An antibody Fv against a Cellvibrio TusA family sulfurtransferase

Target sequence: MKDQEAGIPAALKVVESAAALNCPVNLEVDARQLACPLPLLKAKQGLRALAVGELLRVWSTDAGSLKDFVSFAHITGQVLEGFYGQDGYYCFLIRKQS

Starting Fv: VH: QVQLQQSDAELVKPGASVKISCKASGYDLTESLIHWVKQKPEQGLEWIGYILDILGLIKYNEKFKGKATLTADKSSSTAYMQLNSLTSEDSAVYFCKMNSYGYWGQGTTLTVSS VL: DIVMTQSQKFMSTSLGNRVSVTCKASQNVGKNLAWFQQKPGQSPKTLIYSASNRHSGVPDRFTGSGSGTDFTLTINNVQSEDLAEYFCQQSLGYPRTFGGGTKLEIK

The two are predicted to dock like this:
């Protein structure tokens, strides 16, 4: 896996198959076919509705999503636990920490 | 703890429908994940479903599909549950609950009596 | 469905004692477990979320522990106002499911 410059969390599990992120989650948000900023906005709204320790899965087709979600998680103190990004499809696992 | 405010107790006939409201001062419940729960003394607590209106997300316990309809209204910041085709088995106390903070409503007693 | 089992339906204790309420999940739920207190004639009140985190305003004599399938709510220094029924609930699987409850009597 090629590292992105600056901001990629060392604990982020980057996978080669979306199936590797198919774990039980507390909330699932499908933001595919939505352009920036809608995938991030929907993820924010989902995380706001979750309790601390709960897990969100987000689907996106927007190419800027990894950078956006890494930055969002860093700024807000949430944890981006998983990422899949191939063939124009992206999947994120985000843990509510605060 | 904040207590969610639910509509008053209802006494209704079999076959009727009721709509129970849930709201909280200072909160827009269309932006909250709102759970609905049924309680009967001998059957305990049963989860009916949730709604997160701002994202258009609604999920039902299969047991309550067709029985319960969850909605919310942005202008009043209120969540609702409608129960249809009522029978005596629907007599219970119904609660709303806000997911992120764990606040409960006071409960709405529904009595279905012929 | 994930079955939540509270094997003790009734418990009796004295003021000042320590009591433990147990809850077992039929599947691994991680830390997705909440505890509620319901006093007679009242709505449930959230005590513990995410297995071990006390909700705002809950006395520190209430503690939650466990993960996976085995969970415990411990009440230290039991007070008269602790007369209630205690429920666990898992928040991972669908449908969400509750334990059958444990009624605590204070002598």
């Amino acid at each position: 896996m090629k590292d992105q410059e600056a901001g990629i969390p060392a604990a982020l599990k980057v996978v080669e198959s979306a199936a590797a992120l198919n774990c039980p989650v507390n909330l699932e948000v499908d933001a595919r076919q939505l352009a920036c900023p809608l995938p991030l906005l929907k993820a924010k709204q989902g995380l706001r509705a979750l309790a601390v320790g709960e897990l969100l899965r987000v689907w996106s087709t927007d190419a800027g999503s990894l950078k956006d979600f890494v930055s969002f998680a860093h700024i807000t103190g949430q944890v981006l636990e998983g990422f899949y990004g191939q063939d124009g499809y992206y999947c994120f696992l985000i843990r509510k920490q605060s | 703890q904040v207590q969610l405010q639910q509509s008053d107790a209802e006494l209704v006939k079999p076959g009727a429908s009721v709509k129970i409201s849930c709201k909280a001062s200072g909160y827009d419940l269309t932006e909250s994940l709102i759970h609905w729960v049924k309680q009967k003394p001998e059957q305990g607590l049963e989860w009916i479903g949730y709604i997160l209106d701002i994202l258009g997300l609604i999920k039902y316990n299969e047991k309550f599909k067709g029985k319960a309809t969850l909605t919310a209204d942005k202008s009043s910041s209120t969540a609702y549950m409608q129960l249809n085709s009522l029978t005596s088995e629907d007599s219970a106390v119904y609660f709303c609950k806000m997911n992120s903070y764990g606040y409960w409503g006071q409960g709405t007693t529904l009595t279905v009596s012929s | 469905d994930i079955v939540m089992t509270q094997s003790q339906k009734f418990m009796s204790t004295s003021l000042g004692n320590r009591v433990s309420v147990t809850c077992k999940a039929s599947q691994n739920v991680g830390k997705n477990l909440a505890w509620f207190q319901q006093k007679p004639g009242q709505s449930p009140k959230t005590l513990i979320y995410s297995a071990s985190n006390r909700h705002s305003g809950v006395p520190d004599r209430f503690t939650g522990s466990g993960s996976g399938t085995d969970f415990t709510l411990t009440i230290n220094n039991v007070q008269s106002e602790d007369l209630a029924e205690y429920f666990c609930q898992q928040s991972l699987g669908y449908p969400r499911t509750f334990g059958g409850g444990t009624k605590l009597e204070i002598k």

The site on this TusA family protein took in target residues P24 to V29, a helical face running from K42 to A49, the stretch from L50 to E54, and R95. Initially, heavy CDR-H2 lay against target L27 and the helix, heavy CDR-H3 met target A49 and E54, and the light chain gathered mostly around target N26. Binder residues are labelled heavy or light and numbered sequentially along each chain.

All structures and effects on binding described here came from prediction, not from laboratory tests. Each variant was made from, and compared with, the best design so far, called the parent.

Variant 1. The binder bearing heavy I54→F was predicted to underperform the parent by a wide margin. The isoleucine, in CDR-H2, had rested against Q45 on the target helix. With phenylalanine there was no reliable pose to inspect, though a rigid ring may have been too bulky for the spot.

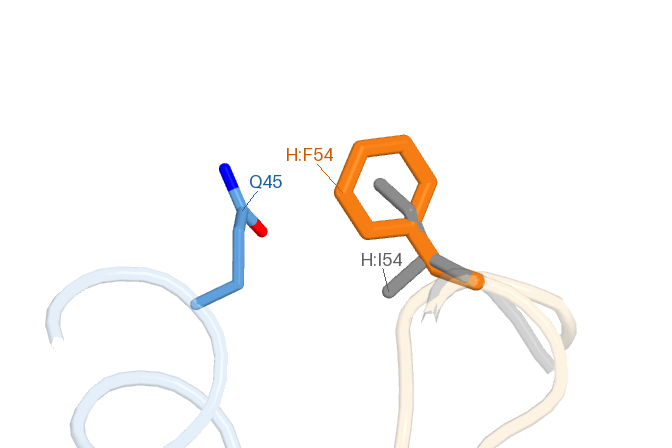
Heavy I54→F beside target Q45, with the old side chain gray, the new one orange and target residues blue. In every panel, a dashed line is a polar contact in that particular model; the description keeps to bonds found in a majority of the models.

Variant 2. With heavy L33→K and light R96→Y swapped in, the Fv ended up a far weaker predicted binder. Heavy L33 in CDR-H1 had only grazed target A49, and light R96 in CDR-L3 had grazed target N26. The variant could not be placed confidently. Burying a lysine near a nonpolar surface could be costly, but the two replacements were not separated.

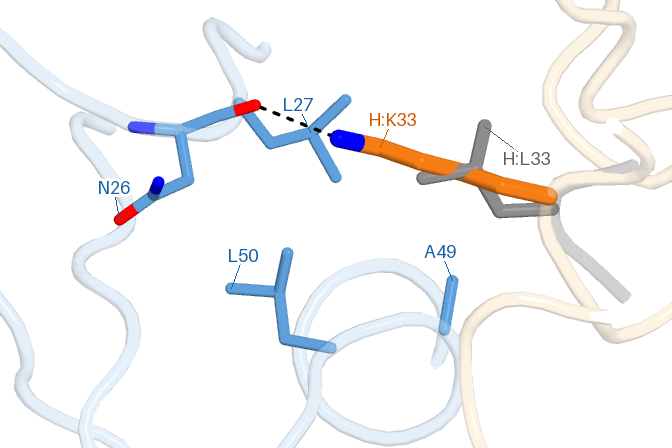
Heavy L33→K with target N26, L27, A49 and L50.

Variant 3. With the parent as baseline, heavy L57→Q together with light R96→Y raised predicted affinity. The glutamine, in CDR-H2, kept the leucine's packing on target L27 and added a hydrogen bond to the backbone of target E28. Its methylenes could cover a nonpolar neighbor while its amide reached the strand. Heavy L52 also gained contact with L27, whereas light Y96 still only brushed N26. Neither replacement could be credited alone, and both were carried forward. The tyrosine's presence here made the lysine the likelier problem in variant 2.

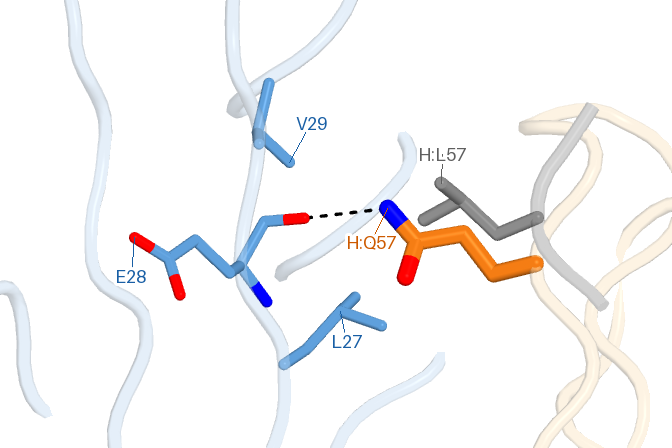
Heavy L57→Q with target L27, E28 and V29.

Variant 4. The binder carrying heavy N99→R and light Y96→P fell far below the parent in the prediction. Heavy N99, in CDR-H3, had hydrogen-bonded to target E54 and the backbone of A49, while light Y96 had touched N26 only lightly. No trustworthy pose emerged. Arginine may have been too long to replace the amide, or proline may have distorted CDR-L3.

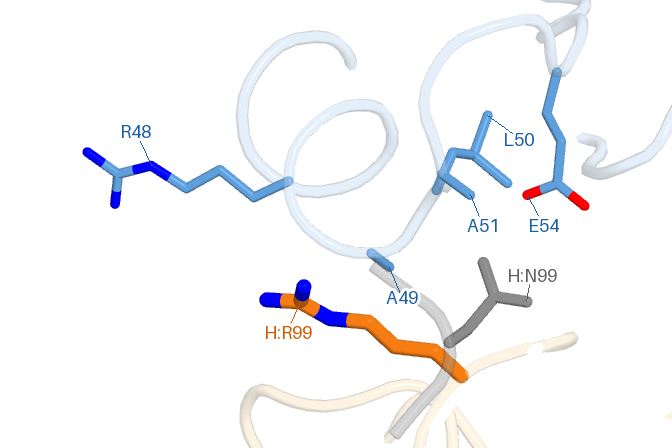
Heavy N99→R with target R48, A49, L50, A51 and E54.

Variant 5. Swapping in light N32→Q gave a stronger predicted binder. This CDR-L1 asparagine had bonded to target N26 in the starting design but barely reached it in the parent. Glutamine made the hydrogen bond again, plausibly because it carries the same amide one methylene farther out. Heavy Y50 gained a bond to the N26 backbone, and light L92 lost its packing on target P24. This became the parent.

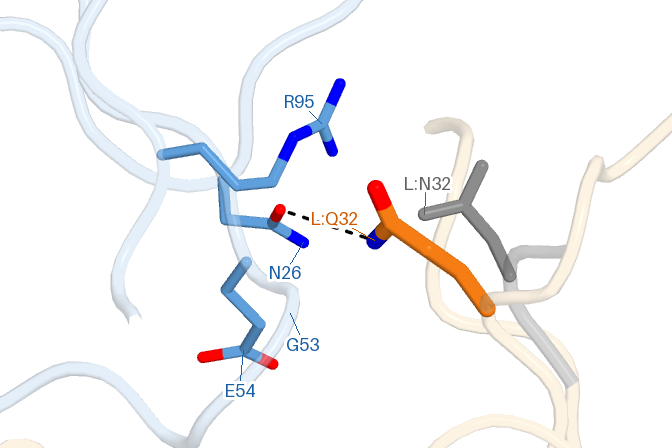
Light N32→Q with target N26, G53, E54 and R95.

Variant 6. Relative to the parent, heavy L55→I lowered predicted affinity. The isoleucine kept this CDR-H2 position against target K42 and Q45 and added contact with L27. However, heavy Q57 lost its bond to the E28 backbone, and light Y49 came off target V52. Branching nearer the backbone may have shifted how the Fv sat, at a cost the extra packing did not repay.

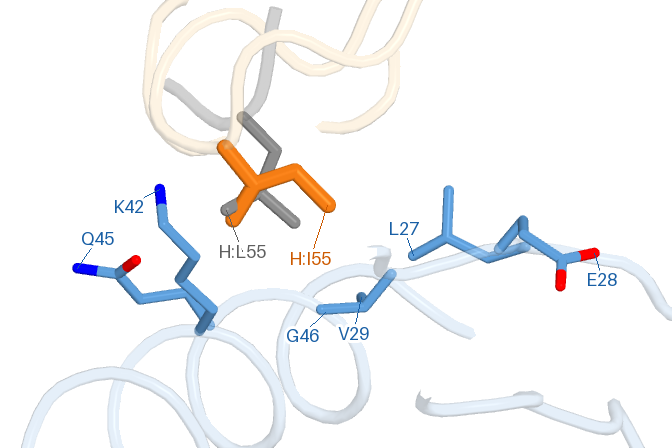
Heavy L55→I with target L27, E28, V29, K42, Q45 and G46.

Variant 7. The binder with heavy N99→L was predicted to do far worse than the parent. Leucine is close to asparagine in size, but its side chain cannot hydrogen-bond. Both bonds, to target A49 and E54, gave way to glancing contacts with A49, L50 and A51. Heavy I54 and S100 also lost their packing on the helix. New contacts from heavy Y101 to target A51 and light Q32 to target R95 did not compensate. Taken with variant 4, this suggested a need for a compact polar side chain.

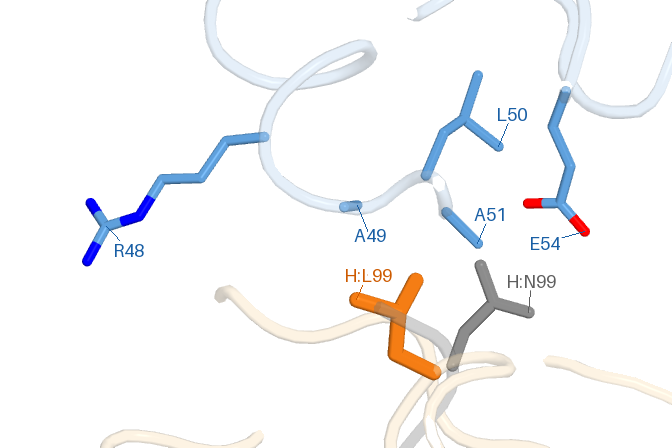
Heavy N99→L with target R48, A49, L50, A51 and E54.

Variant 8. Putting in heavy I54→W left a much weaker binder in the model. Tryptophan packed on target Q45 just as isoleucine had, so the contacts did not explain the drop. With phenylalanine also faring badly, the position seemed ill suited to aromatic bulk.

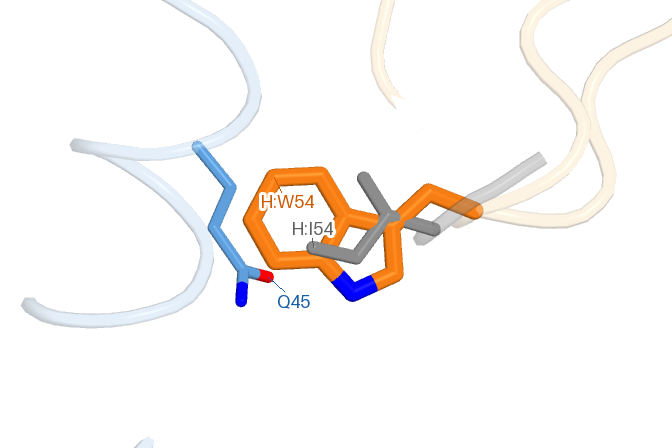
Heavy I54→W beside target Q45.

Variant 9. Heavy I54→V with light L92→N kept predicted affinity near baseline. Valine, one carbon smaller, only skimmed target Q45, and asparagine in CDR-L3 touched target P24 as faintly as leucine had. Unless the two effects cancelled, heavy position 54 tolerated a smaller aliphatic residue much better than a ring. The parent was retained.

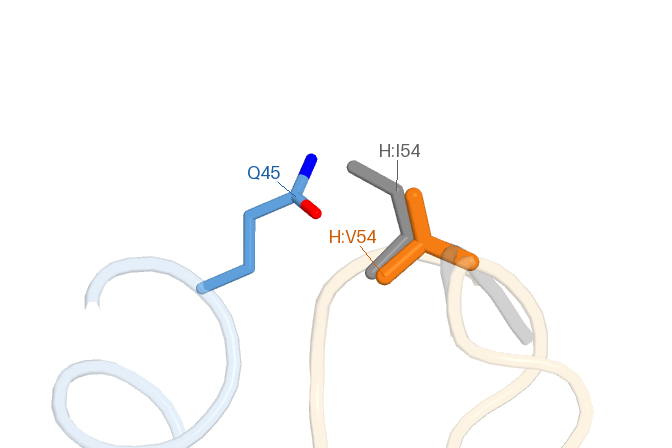
Heavy I54→V beside target Q45.

Variant 10. The binder bearing light Y94→T outperformed the parent in the prediction. The CDR-L3 tyrosine had hydrogen-bonded to the backbone of target N26, yet threonine made no lasting target contact. Meanwhile, heavy L33 gained packing on target L27. Removing the large ring may have let neighboring residues settle closer, outweighing the lost bond. The replacement was carried forward.

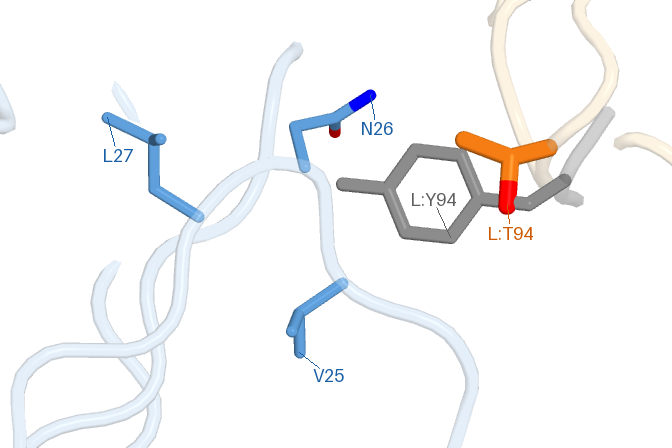
Light Y94→T with target V25, N26 and L27.

Variant 11. Swapping in light Q32→T produced a far weaker predicted binder. In the current parent, the glutamine bonded to both target N26 and R95. Threonine held neither, presumably being too short. Light Y96 lost its own bond to N26 and heavy L33 left L27, with only light L92's packing on P24 gained in return. Reach, as well as polarity, appeared to matter here.

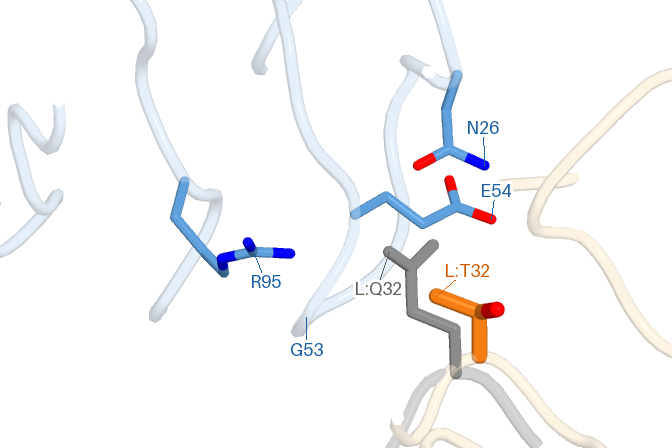
Light Q32→T with target N26, G53, E54 and R95.

Variant 12. Against the parent, heavy Y101→D left predicted affinity about level. Neither residue made steady target contact from this CDR-H3 position, which probably explained why so large a chemical change mattered so little. It was not kept.

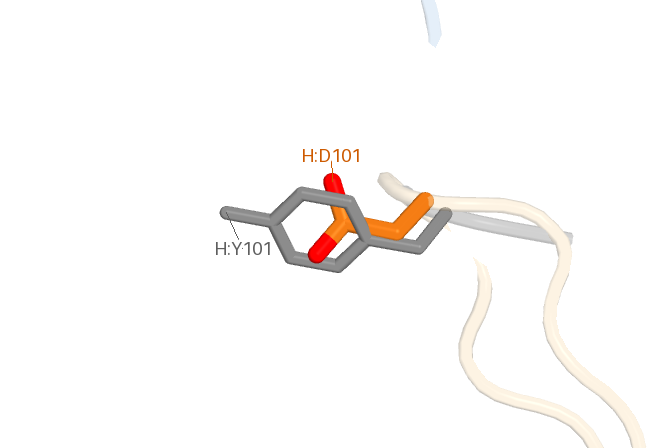
Heavy Y101→D, with no target residue near enough to be drawn.

Variant 13. The binder with heavy L29→I and light L92→Y was predicted to perform like the parent. Heavy position 29, in CDR-H1, had no persistent target contact before or after. Light Y92 packed on target P24, where leucine had only brushed P24 and V25. Aromatic rings often sit well against proline, but the pair brought no clear gain and was dropped.

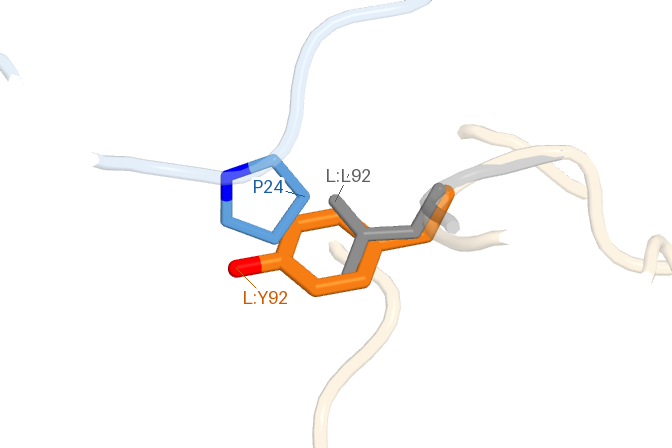
Light L92→Y beside target P24.

Variant 14. With heavy Y50→S and light Q32→T swapped in, predicted binding ended up far weaker. Heavy Y50, in CDR-H2, had packed on target L27 and bonded to the N26 backbone. Serine did neither, and threonine again missed N26 and R95. Heavy L33 and Q57 came off L27, and light Y96 lost N26, although heavy K59 picked up the N26 backbone. Since light Q32→T alone had caused a large drop, the serine's own cost remained unknown.

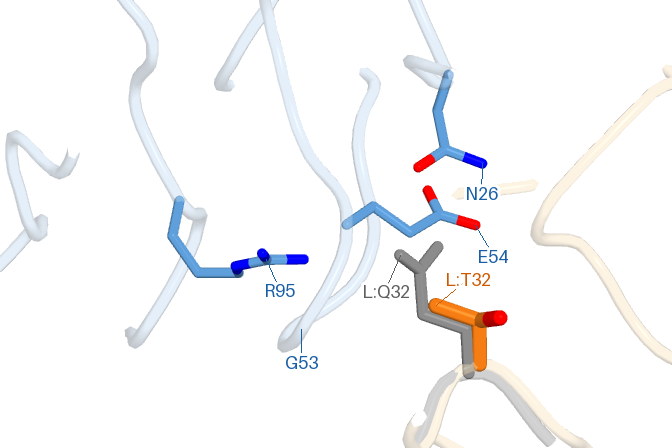
Light Q32→T with target N26, G53, E54 and R95.

Variant 15. On its own, light L92→Y held predicted affinity at about the parent's level. The ring again turned a faint touch on target P24 into real packing, without evident benefit. That suggested this edge of the site contributed little, and the parent stayed.

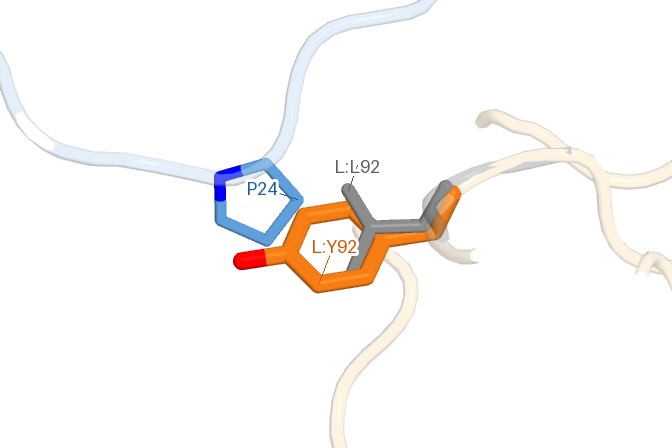
Light L92→Y beside target P24.

The best design overall was variant 10, which carried heavy L57→Q and light N32→Q, Y94→T and R96→Y. It was predicted to bind far better than the starting Fv, with a confidently modelled interface.

Final Fv: VH: QVQLQQSDAELVKPGASVKISCKASGYDLTESLIHWVKQKPEQGLEWIGYILDILGQIKYNEKFKGKATLTADKSSSTAYMQLNSLTSEDSAVYFCKMNSYGYWGQGTTLTVSS VL: DIVMTQSQKFMSTSLGNRVSVTCKASQNVGKQLAWFQQKPGQSPKTLIYSASNRHSGVPDRFTGSGSGTDFTLTINNVQSEDLAEYFCQQSLGTPYTFGGGTKLEIK

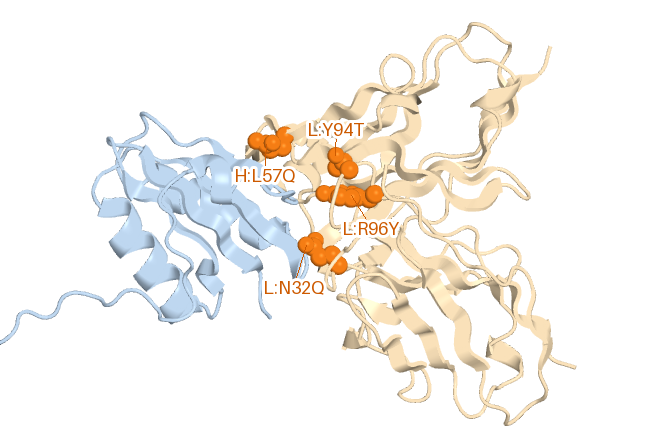
The final complex, with the target pale blue, the binder pale orange and side chains that differ from the start shown as orange spheres.

The predictions favored a binder that combined packing on target L27 and the helix with well-placed hydrogen bonds. Heavy L33, Y50, L52 and Q57 covered L27, with Q57 also bonding to the E28 backbone. The helix suited modest aliphatic side chains at heavy 54 and 55, preferably leucine at 55, while heavy L52 and S100 lay against A49.

The clearest polar preferences were a short amide at heavy 99, for target E54 and the A49 backbone, and a longer one at light 32, for target N26 and R95. Heavy Y50 and light S91 and Y96 also bonded to N26, and light Y49 and S50 held target V52. Light 94 did better with threonine than tyrosine, while light 92 and heavy 29 and 101 appeared permissive.

The predictions argued against aromatics at heavy 54, isoleucine at heavy 55, leucine at heavy 99 and a short side chain at light 32. Lysine at heavy 33, serine at heavy 50, arginine at heavy 99 and proline at light 96 were also suspect, though each was seen only alongside another replacement.